The starting design was a 126-residue nanobody modelled against cytochrome c from Alteromonas, with its first two binding loops (CDR1 and CDR2) and part of its framework resting on a largely helical patch.

Target sequence (possibly one domain of the protein): MEIASSPAQPVEVTLAKSLTVNPRDVLTRYGCQGCHQVQGAGGTLGPSLDNVISEKGRAFFLRKVKEPQFNNSSSTMPQMPITDDELEALAEFLSSI

Starting nanobody: QVQLVESGGGLVQAGGSLRLSCAASGRSLIFYDTGWFRQAPGKEREIVGAILINGGRIYYADSVRGRVTISRDYAQNTVYLQMNSLKPEDTAVYYCAAQDDLGGDSVFRAETVDYWGQGTQVTVSS

Folding the sequences together gives this model.
């Protein structure tokens, strides 16, 4: 890990935020579990999402949801009108499970 | 791929506040670590703070900690730097910076930045 500056230590302090998005509502709103299992619940047409972040990385997951065909032009995963705030919340949730 | 344009700089009295904006175009900021650097006359460019994509971590340099807040608005594709309790030593050109996700060990450094804005001047008078 590269240190940002010799004299500075990172401080992970975040002040008040705008809206807080509930990631389980995101899963329901976009029907993700129609094709994917999350913690043992959901369909099996696509891979389980439980390990997608640990196995493929956050950047891959984010891009796959926004650009489903970027890694496979024949992908049948639909492109959804998910917002970036919703997608960030979903990625954080999937990282924690 | 991403283009960054800063705004909001200007002249302000010591103790005052400014909010800098960095509007991004070409690609969503969700894909980048982003942050702010500054360069005072005769000094090296130094980090002010950053928002890292990995875990959503936010960093601030010790010299500004407690006085600045970095935030991000995905709908506007914009990163902000709110600066409060400004001091004459905060006088500098402030640069927005972005880098592609480098993986878990990377921290935001000038050498790893892929995209820079043009800079906006902040001048703090006594």
């Amino acid at each position: 890990m590269e240190i940002a500056s010799s004299p500075a230590q990172p401080v992970e302090v975040t002040l008040a935020k705008s809206l807080t998005v509930n990631p389980r509502d995101v899963l329901t709103r976009y029907g993700c579990q129609g094709c994917h299992q999350v913690q043992g619940a959901g369909g099996t047409l696509g891979p389980s999402l439980d390990n997608v972040i640990s196995e493929k990385g956050r950047a891959f997951f984010l891009r796959k949801v926004k650009e489903p065909q970027f890694n496979n032009s024949s992908s049948t995963m639909p492109q959804m009108p998910i917002t970036d705030d919703e997608l960030e919340a979903l990625a954080e949730f999937l990282s924690s499970i | 791929q991403v283009q960054l344009v800063e705004s909001g700089g200007g002249l302000v009295q010591a103790g005052g506040s400014l909010r800098l904006s960095c509007a991004a175009s070409g690609r969503s900021l969700i894909f980048y670590d982003t942050g702010w650097f500054r360069q005072a006359p005769g000094k090296e460019r130094e980090i002010v703070g950053a928002i890292l994509i990995n875990g959503g971590r936010i960093y601030y340099a010790d010299s500004v900690r407690g006085r600045v807040t970095i935030s991000r608005d995905y709908a506007q594709n914009t990163v902000y730097l709110q600066m409060n309790s400004l001091k004459p030593e905060d006088t500098a050109v402030y640069y927005c910076a972005a880098q592609d996700d480098l993986g878990g060990d990377s921290v935001f450094r000038a050498e790893t930045v892929d995209y820079w804005g043009q800079g906006t001047q902040v001048t703090v008078s006594s």

Residues are numbered sequentially along each chain, with no antibody numbering scheme. In CDR1, Ile30 lay against the target's Leu62, Asp84 and Leu87, and Phe31 against its Leu62, Arg63 and Lys66. From CDR2, Ile53 met the target's Arg58 and Leu62, while framework Tyr74 hydrogen-bonded to the target's Glu88.

Nothing here was measured: the structures were computed, and each edit's effect was judged from how a structure prediction model rated the interface. Every round was built on the incumbent, the best design up to that point.

Round 1 changed glycine 56 to aspartate in CDR2 and threonine 112 to isoleucine in CDR3. Neither original residue had a steady hold on the target. The variant ranked lower, and the model could not place it with confidence. An aspartate near the target's Glu88 and Glu92 may have been repelled, though the second edit could also have been responsible.

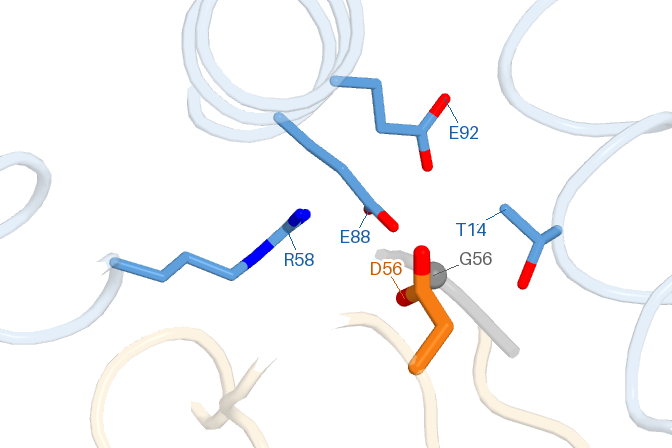
Glycine 56 to aspartate near the target's Arg58, Glu88 and Glu92, with the old residue in gray, the new in orange and the target's in blue. Throughout, dashed lines are the polar contacts of just the one model drawn; a bond that most other predictions lack is treated as absent in the text.

Round 2 took aspartate 105 to asparagine and serine 106 to threonine, at CDR3 positions without lasting target contacts. The pair was predicted to be neutral. Neither replacement engaged the target, which probably explains the indifference. The pose shifted, bringing the binder's Ile47 onto the target's Ile3 and its Tyr59 off the target's Pro10.

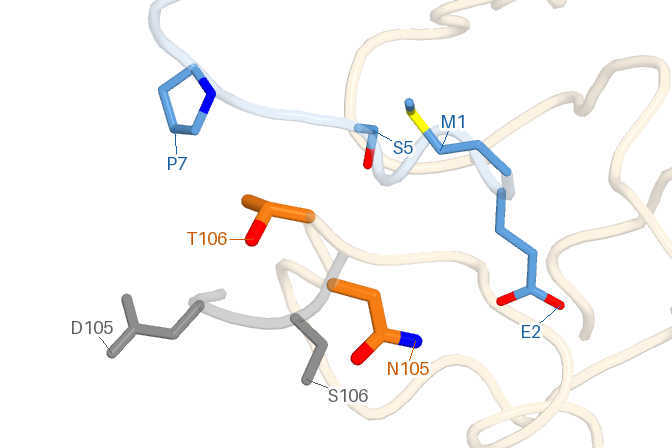
Aspartate 105 to asparagine and serine 106 to threonine, with the target's Met1, Glu2, Ser5 and Pro7.

In round 3 the edits were isoleucine 30 to phenylalanine and glycine 55 to serine. Ile30 had been nestled against the target's Leu62, Asp84 and Leu87, while Gly55 only grazed its Arg58 and Glu92. Predicted affinity fell, and no reliable pose emerged. The ring may have fitted that site poorly, or CDR2 may have needed glycine's flexibility.

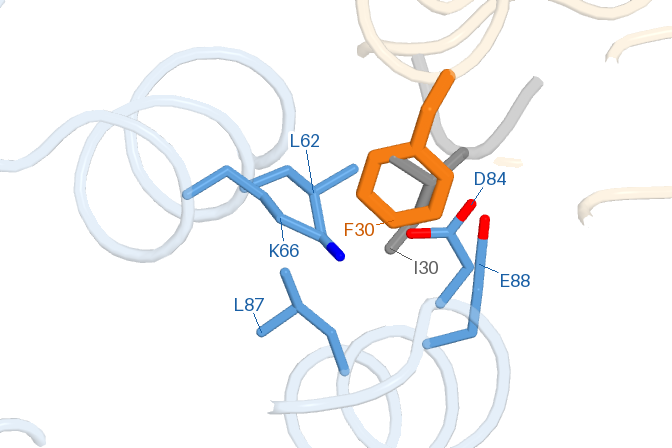
Isoleucine 30 to phenylalanine among the target's Leu62, Asp84 and Leu87.

Round 4 combined serine 106 to threonine with valine 107 to alanine, neither of which started out in steady contact. The design ranked about level with the incumbent. Ala107 brushed the target's Ala4, and in a shifted pose the binder's Arg57 stopped packing against the target's Glu12. This stretch of CDR3 seemed to contribute little.

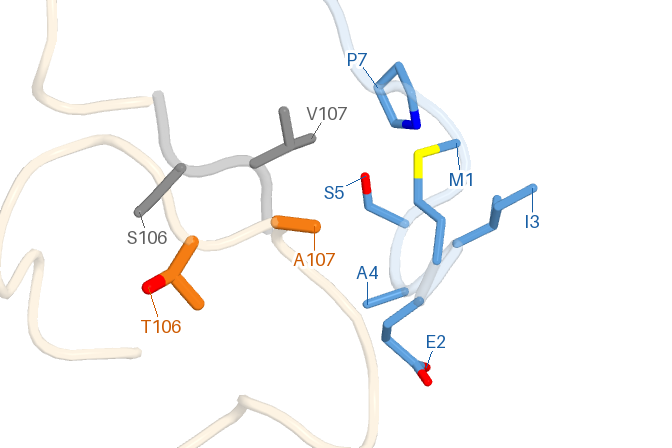
Serine 106 to threonine and valine 107 to alanine beside the target's Ile3, Ala4 and Ser5.

Round 5 paired serine 28 to lysine with glycine 56 to arginine. Ser28 had hydrogen-bonded to the target's Asp84, and Gly56 had no regular partner. By the model, the variant was less likely to bind, and its placement was uncertain. Positive charges might seem suited to the target's Asp84 and Glu92, but its Arg58 and Lys66 were also nearby, and long side chains may have crowded the interface.

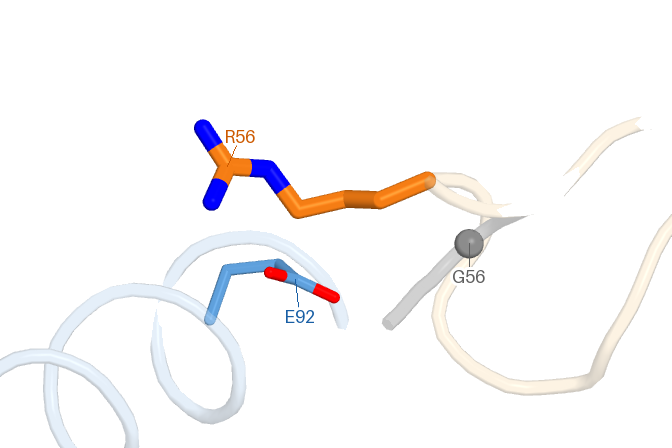
Glycine 56 to arginine near the target's Glu92, with the variant laid onto the earlier design's pose.

Round 6 changed isoleucine 53 to valine and aspartate 101 to alanine. Ile53 had rested on the target's Arg58 and Leu62, with a backbone hydrogen bond to the former, and Asp101 had skimmed the target's Ala59. Predicted affinity rose sharply, and this became the incumbent.

Val53 now lay against the target's Arg58 and Ala59, while Ala101 still only skimmed Ala59. The nanobody settled differently, with its Leu102 on the target's Ala59 and Phe60 and its Ile47 on the target's Ile3. It gave up packing against the target's Pro10, Val11 and Glu12. Trimming a side chain and removing a charge plausibly let CDR3 reach a hydrophobic patch, but neither edit could be credited alone.

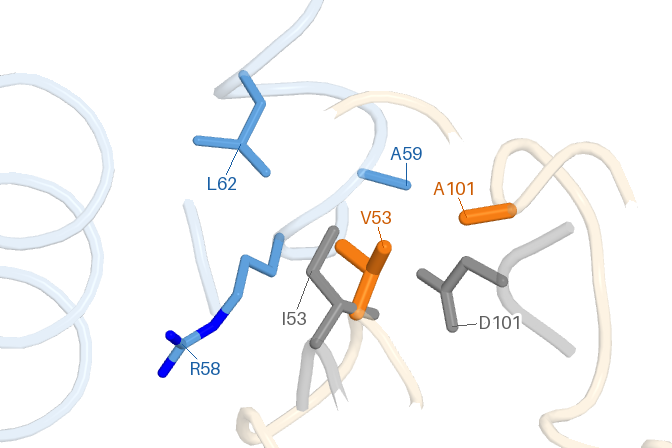
Isoleucine 53 to valine and aspartate 101 to alanine, with the target's Arg58, Ala59 and Leu62.

Round 7 tried phenylalanine 31 to tryptophan along with alanine 50 to threonine. Phe31 was leaning on the target's Arg63 and Lys66, and Ala50 lightly touched its Ile3. The variant ranked far lower, with no dependable pose. Both edits added bulk, and the larger ring may have lacked room against the helix.

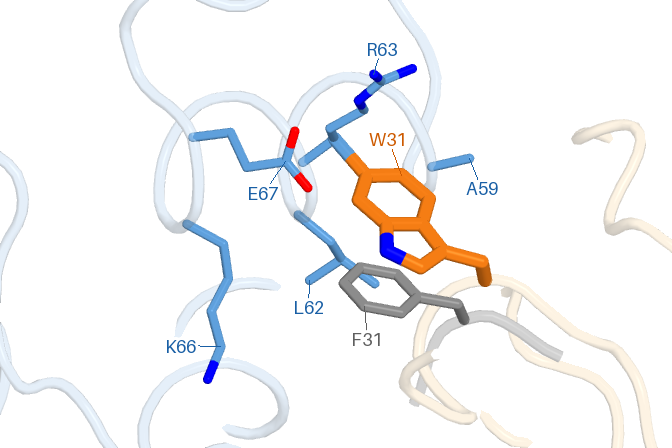
Phenylalanine 31 to tryptophan beside the target's Leu62, Arg63 and Lys66.

Round 8 brought isoleucine 30 to valine and leucine 102 to arginine. Ile30 still sat on the target's Leu62, Asp84 and Leu87, and Leu102 covered its Ala59, Phe60 and Phe70. The pair was predicted to be strongly deleterious, and the model found no convincing arrangement. Valine may have underfilled one site, while arginine would have put a charge on a nonpolar patch close to the target's Arg63.

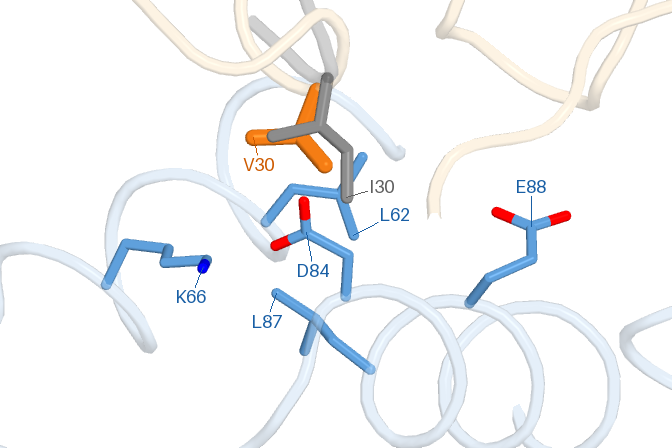
Isoleucine 30 to valine, with the target's Leu62, Asp84 and Leu87.

In round 9, valine 53 to glutamate came with alanine 101 to tryptophan. Val53 had packed against the target's Arg58 and Ala59, and Ala101 had just reached that same alanine. Predicted affinity was far lower, and the pose could not be trusted. Glutamate might have paired with the target's Arg58, but adding charge and bulk around its Ala59 probably obstructed a close approach.

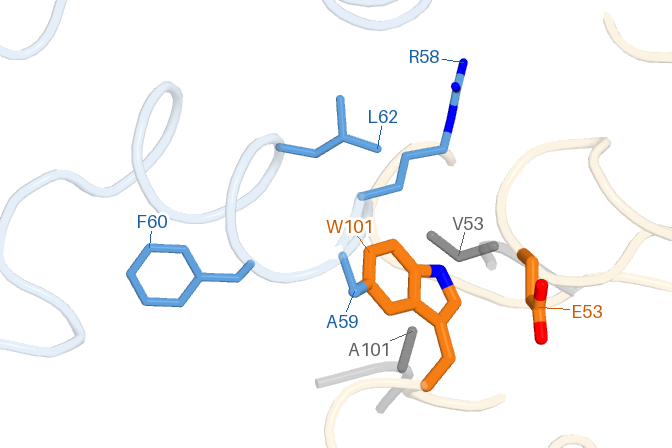
Valine 53 to glutamate and alanine 101 to tryptophan around the target's Arg58, Ala59 and Phe60.

Round 10 changed valine 53 to alanine and phenylalanine 108 to asparagine, removing side chains that had rested on the target's Arg58 and Ala59 and on its Ile3, respectively. The design ranked lower. Neither new residue kept a steady contact. As the pose moved, the binder's Asn54 met the target's Arg58, but its Leu102 left the target's Phe70. Lost nonpolar packing was the likely cost.

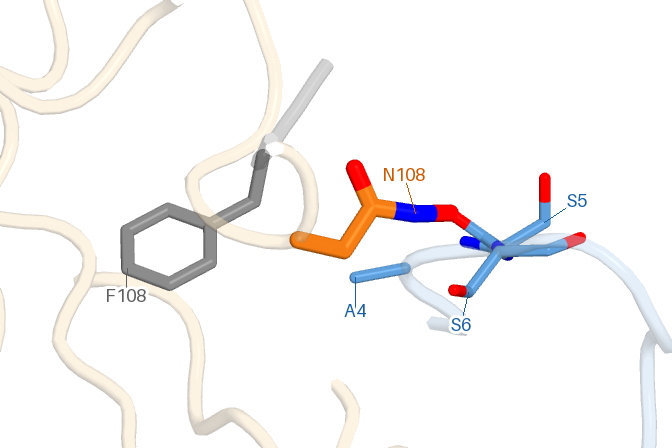
Phenylalanine 108 to asparagine near the target's Ala4, Ser5 and Ser6, with the old binder laid onto the new pose.

Round 11 made two CDR2 edits, arginine 57 to phenylalanine and tyrosine 59 to leucine. In the incumbent these residues lay on the target's Pro10 and Ile3, respectively. Predicted affinity hardly moved. Phe57 only brushed the target's Gln9 and Leu59 found no steady partner, suggesting that these contacts with the N-terminal loop were dispensable.

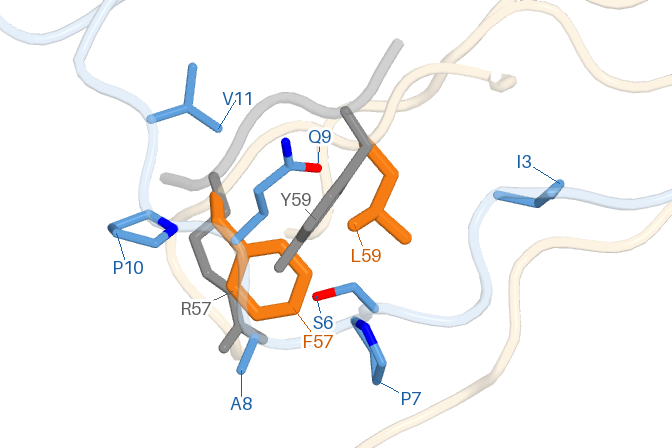
Arginine 57 to phenylalanine and tyrosine 59 to leucine along the target's Ile3, Gln9 and Pro10.

Round 12 joined leucine 52 to isoleucine with leucine 102 to glycine. Leu52 had no consistent target contact, whereas Leu102 spanned the target's Ala59, Phe60 and Phe70. The model considered this variant less likely to bind. The pose shifted, Ile52 remained unengaged, and Gly102 kept only a glancing touch on the target's Ala59. Uncovering the two phenylalanines may have hurt, though Ile52 could also have disturbed CDR2.

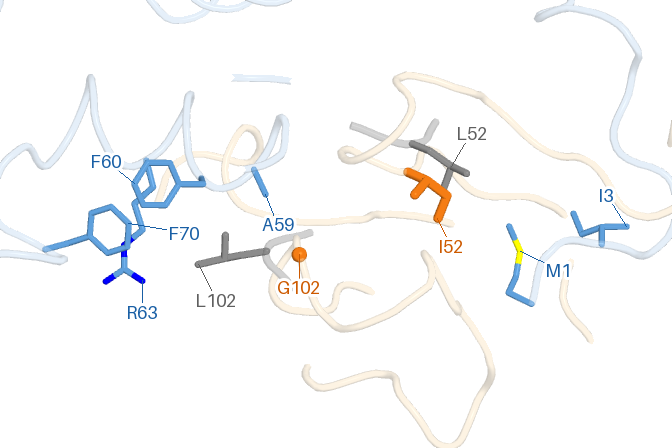
Leucine 52 to isoleucine and leucine 102 to glycine, with the target's Ile3, Ala59, Phe60 and Phe70.

Round 13 tested serine 28 to alanine and isoleucine 58 to valine. Ser28 had its hydrogen bond to the target's Asp84, and Ile58 lay against the target's Val13. The ranking was essentially unchanged. Ala28 merely grazed that aspartate, Val58 lost its contact, and the binder's Ile47 slid off the target's Ile3. Apparently none of these interactions was essential.

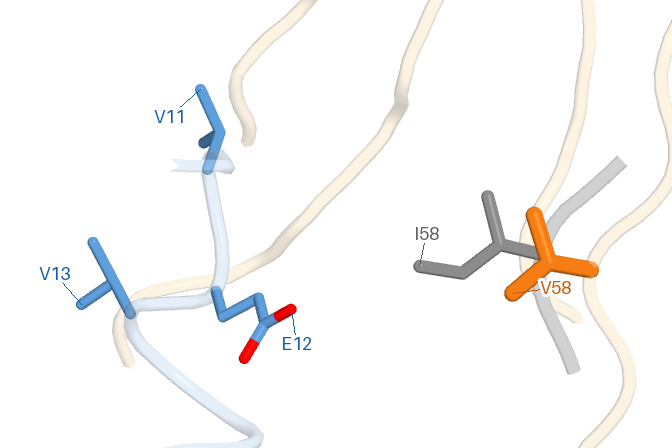
Isoleucine 58 to valine beside the target's Val11, Glu12 and Val13.

Round 14 changed phenylalanine 31 to leucine and glycine 56 to asparagine. Phe31 had rested on the target's Arg63 and Lys66, while Gly56 faintly touched its Val13 and Arg58. Predicted affinity was higher, and the variant took over as incumbent.

Leu31 packed against the target's Leu62 and Arg63, and Asn56 lay on its Arg58 and hydrogen-bonded to its Glu92. In the adjusted pose, the binder's Ile30 reached the target's Glu88, its Val53 made a backbone hydrogen bond to the target's Arg58, and its Asp100 formed a salt bridge with the target's Arg63. Leucine may have seated more closely on the helix, and a neutral amide may have suited the mixed charges around position 56 better than aspartate or arginine. Their shares of the gain were not separated.

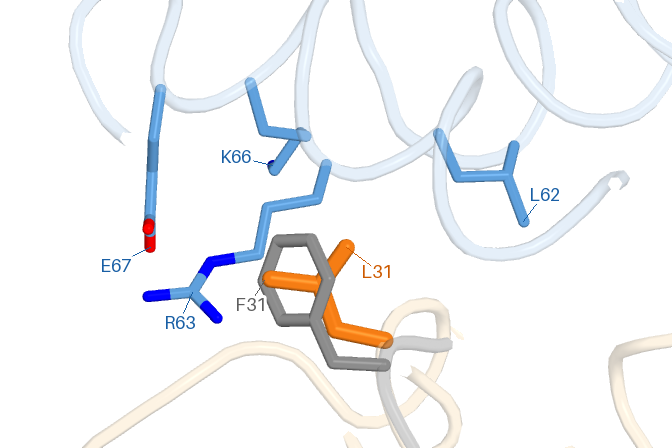
Phenylalanine 31 to leucine against the target's Leu62, Arg63 and Lys66.

Round 15 revisited leucine 102 to glycine, this time with serine 106 to threonine. Leu102 was on the target's Ala59, Phe60 and Phe70, and Ser106 had no steady partner. The combination was predicted to be neutral. Gly102 just reached the target's Ala59, Thr106 brushed its Ile3 and Ala4, and the binder's Asp100 lost its salt bridge. The contacts did not explain this tolerance, although the newer CDR1 and CDR2 interactions may have compensated.

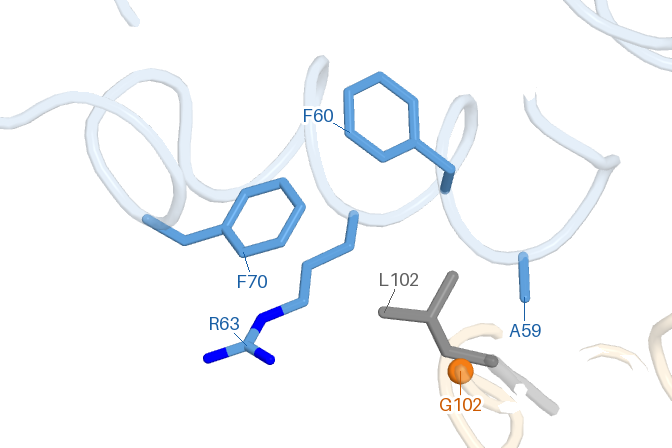
Leucine 102 to glycine opposite the target's Ala59, Phe60 and Phe70.

Round 16 combined serine 28 to tyrosine with leucine 102 to threonine, replacing the hydrogen-bond partner of the target's Asp84 and the side chain covering its Ala59, Phe60 and Phe70. Predicted affinity fell steeply. In a shifted pose, Tyr28 lay on the target's Lys66, and Thr102 made only light contact with its Ala59, Arg63 and Phe70. Since small residues had been tolerated at both positions, the tyrosine's bulk or the threonine's polar, branched side chain seemed likelier causes than lost contacts alone.

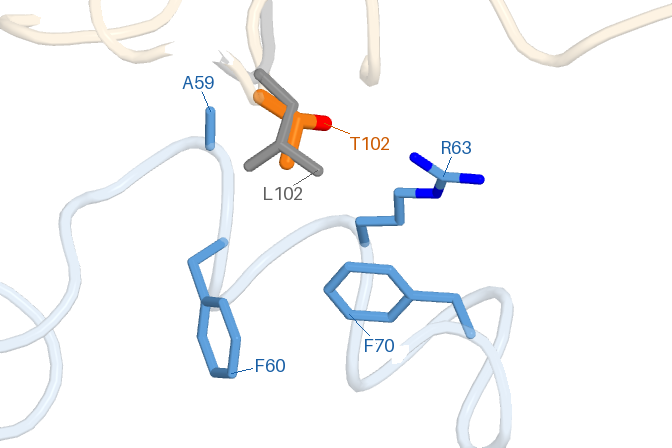
Leucine 102 to threonine, with the target's Ala59, Phe60, Arg63 and Phe70.

In round 17 the edits were isoleucine 58 to leucine and leucine 102 to tryptophan. Ile58 had been grazing the target's Val11 and Glu12, and Leu102 occupied its usual patch. This design ranked below the incumbent. Leu58 packed against the target's Val13 and Leu15, while Trp102 kept its Phe60 and Phe70 but not Ala59. The binder's Asp100 again lost its salt bridge. Either new side chain may have nudged the nanobody into a poorer fit.

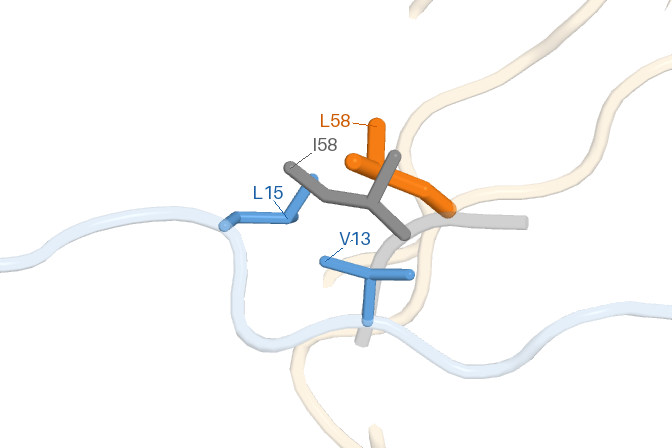
Isoleucine 58 to leucine near the target's Val13 and Leu15.

Round 18 paired isoleucine 30 to valine with leucine 102 to tyrosine. Ile30 had touched the target's Leu62, Asp84, Leu87 and Glu88, and Leu102 its Ala59, Phe60 and Phe70. By the model, the variant was far less likely to bind, and it could not be positioned reliably. Valine may have left a gap, or tyrosine may have been too large and polar for its site.

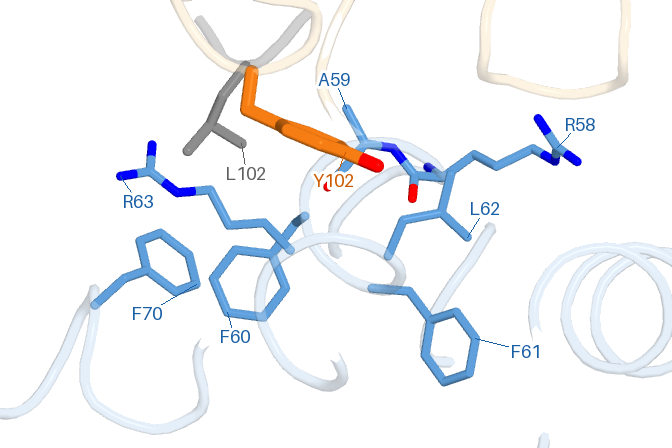
Leucine 102 to tyrosine near the target's Ala59, Phe60 and Phe70, with the variant laid onto the earlier design's pose.

The best design overall came from round 14 and carried four edits: phenylalanine 31 to leucine, isoleucine 53 to valine, glycine 56 to asparagine and aspartate 101 to alanine. It ranked far above the start, with a moderately confident predicted interface.

Final nanobody: QVQLVESGGGLVQAGGSLRLSCAASGRSLILYDTGWFRQAPGKEREIVGAILVNGNRIYYADSVRGRVTISRDYAQNTVYLQMNSLKPEDTAVYYCAAQDALGGDSVFRAETVDYWGQGTQVTVSS

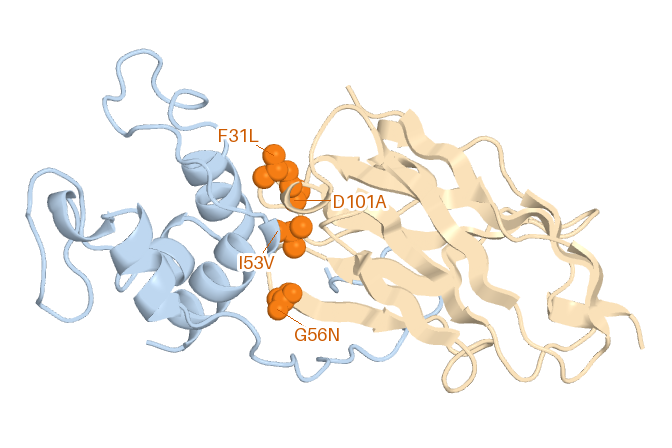
The whole final complex, with the target in pale blue, the binder in pale orange and the side chains that differ from the start as orange spheres.

For this target, the predictions favored medium-sized aliphatic side chains against the helical face. The binder's Ile30 and Leu31 surrounded the target's Leu62, its Val53 lay on the target's Arg58 and Ala59, and its Leu102 covered the target's Ala59, Phe60 and Phe70, with a small, uncharged Ala101 alongside. Every variant that replaced Ile30 ranked lower. Nothing tried at 102 outranked leucine, although glycine was tolerated once.

Around that core, the favored design placed polar partners on the target's charges: Asn56 to Glu92, Asp100 to Arg63, Tyr74 to Glu88 and, less critically, Ser28 to Asp84. Binder positions 57 to 59 and 105 to 107 appeared fairly forgiving. The predictions argued against large aromatics at binder positions 28, 30, 31, 101 and 102, and against new charges at 28, 53, 56 and 102, though each of those warnings rested on paired edits.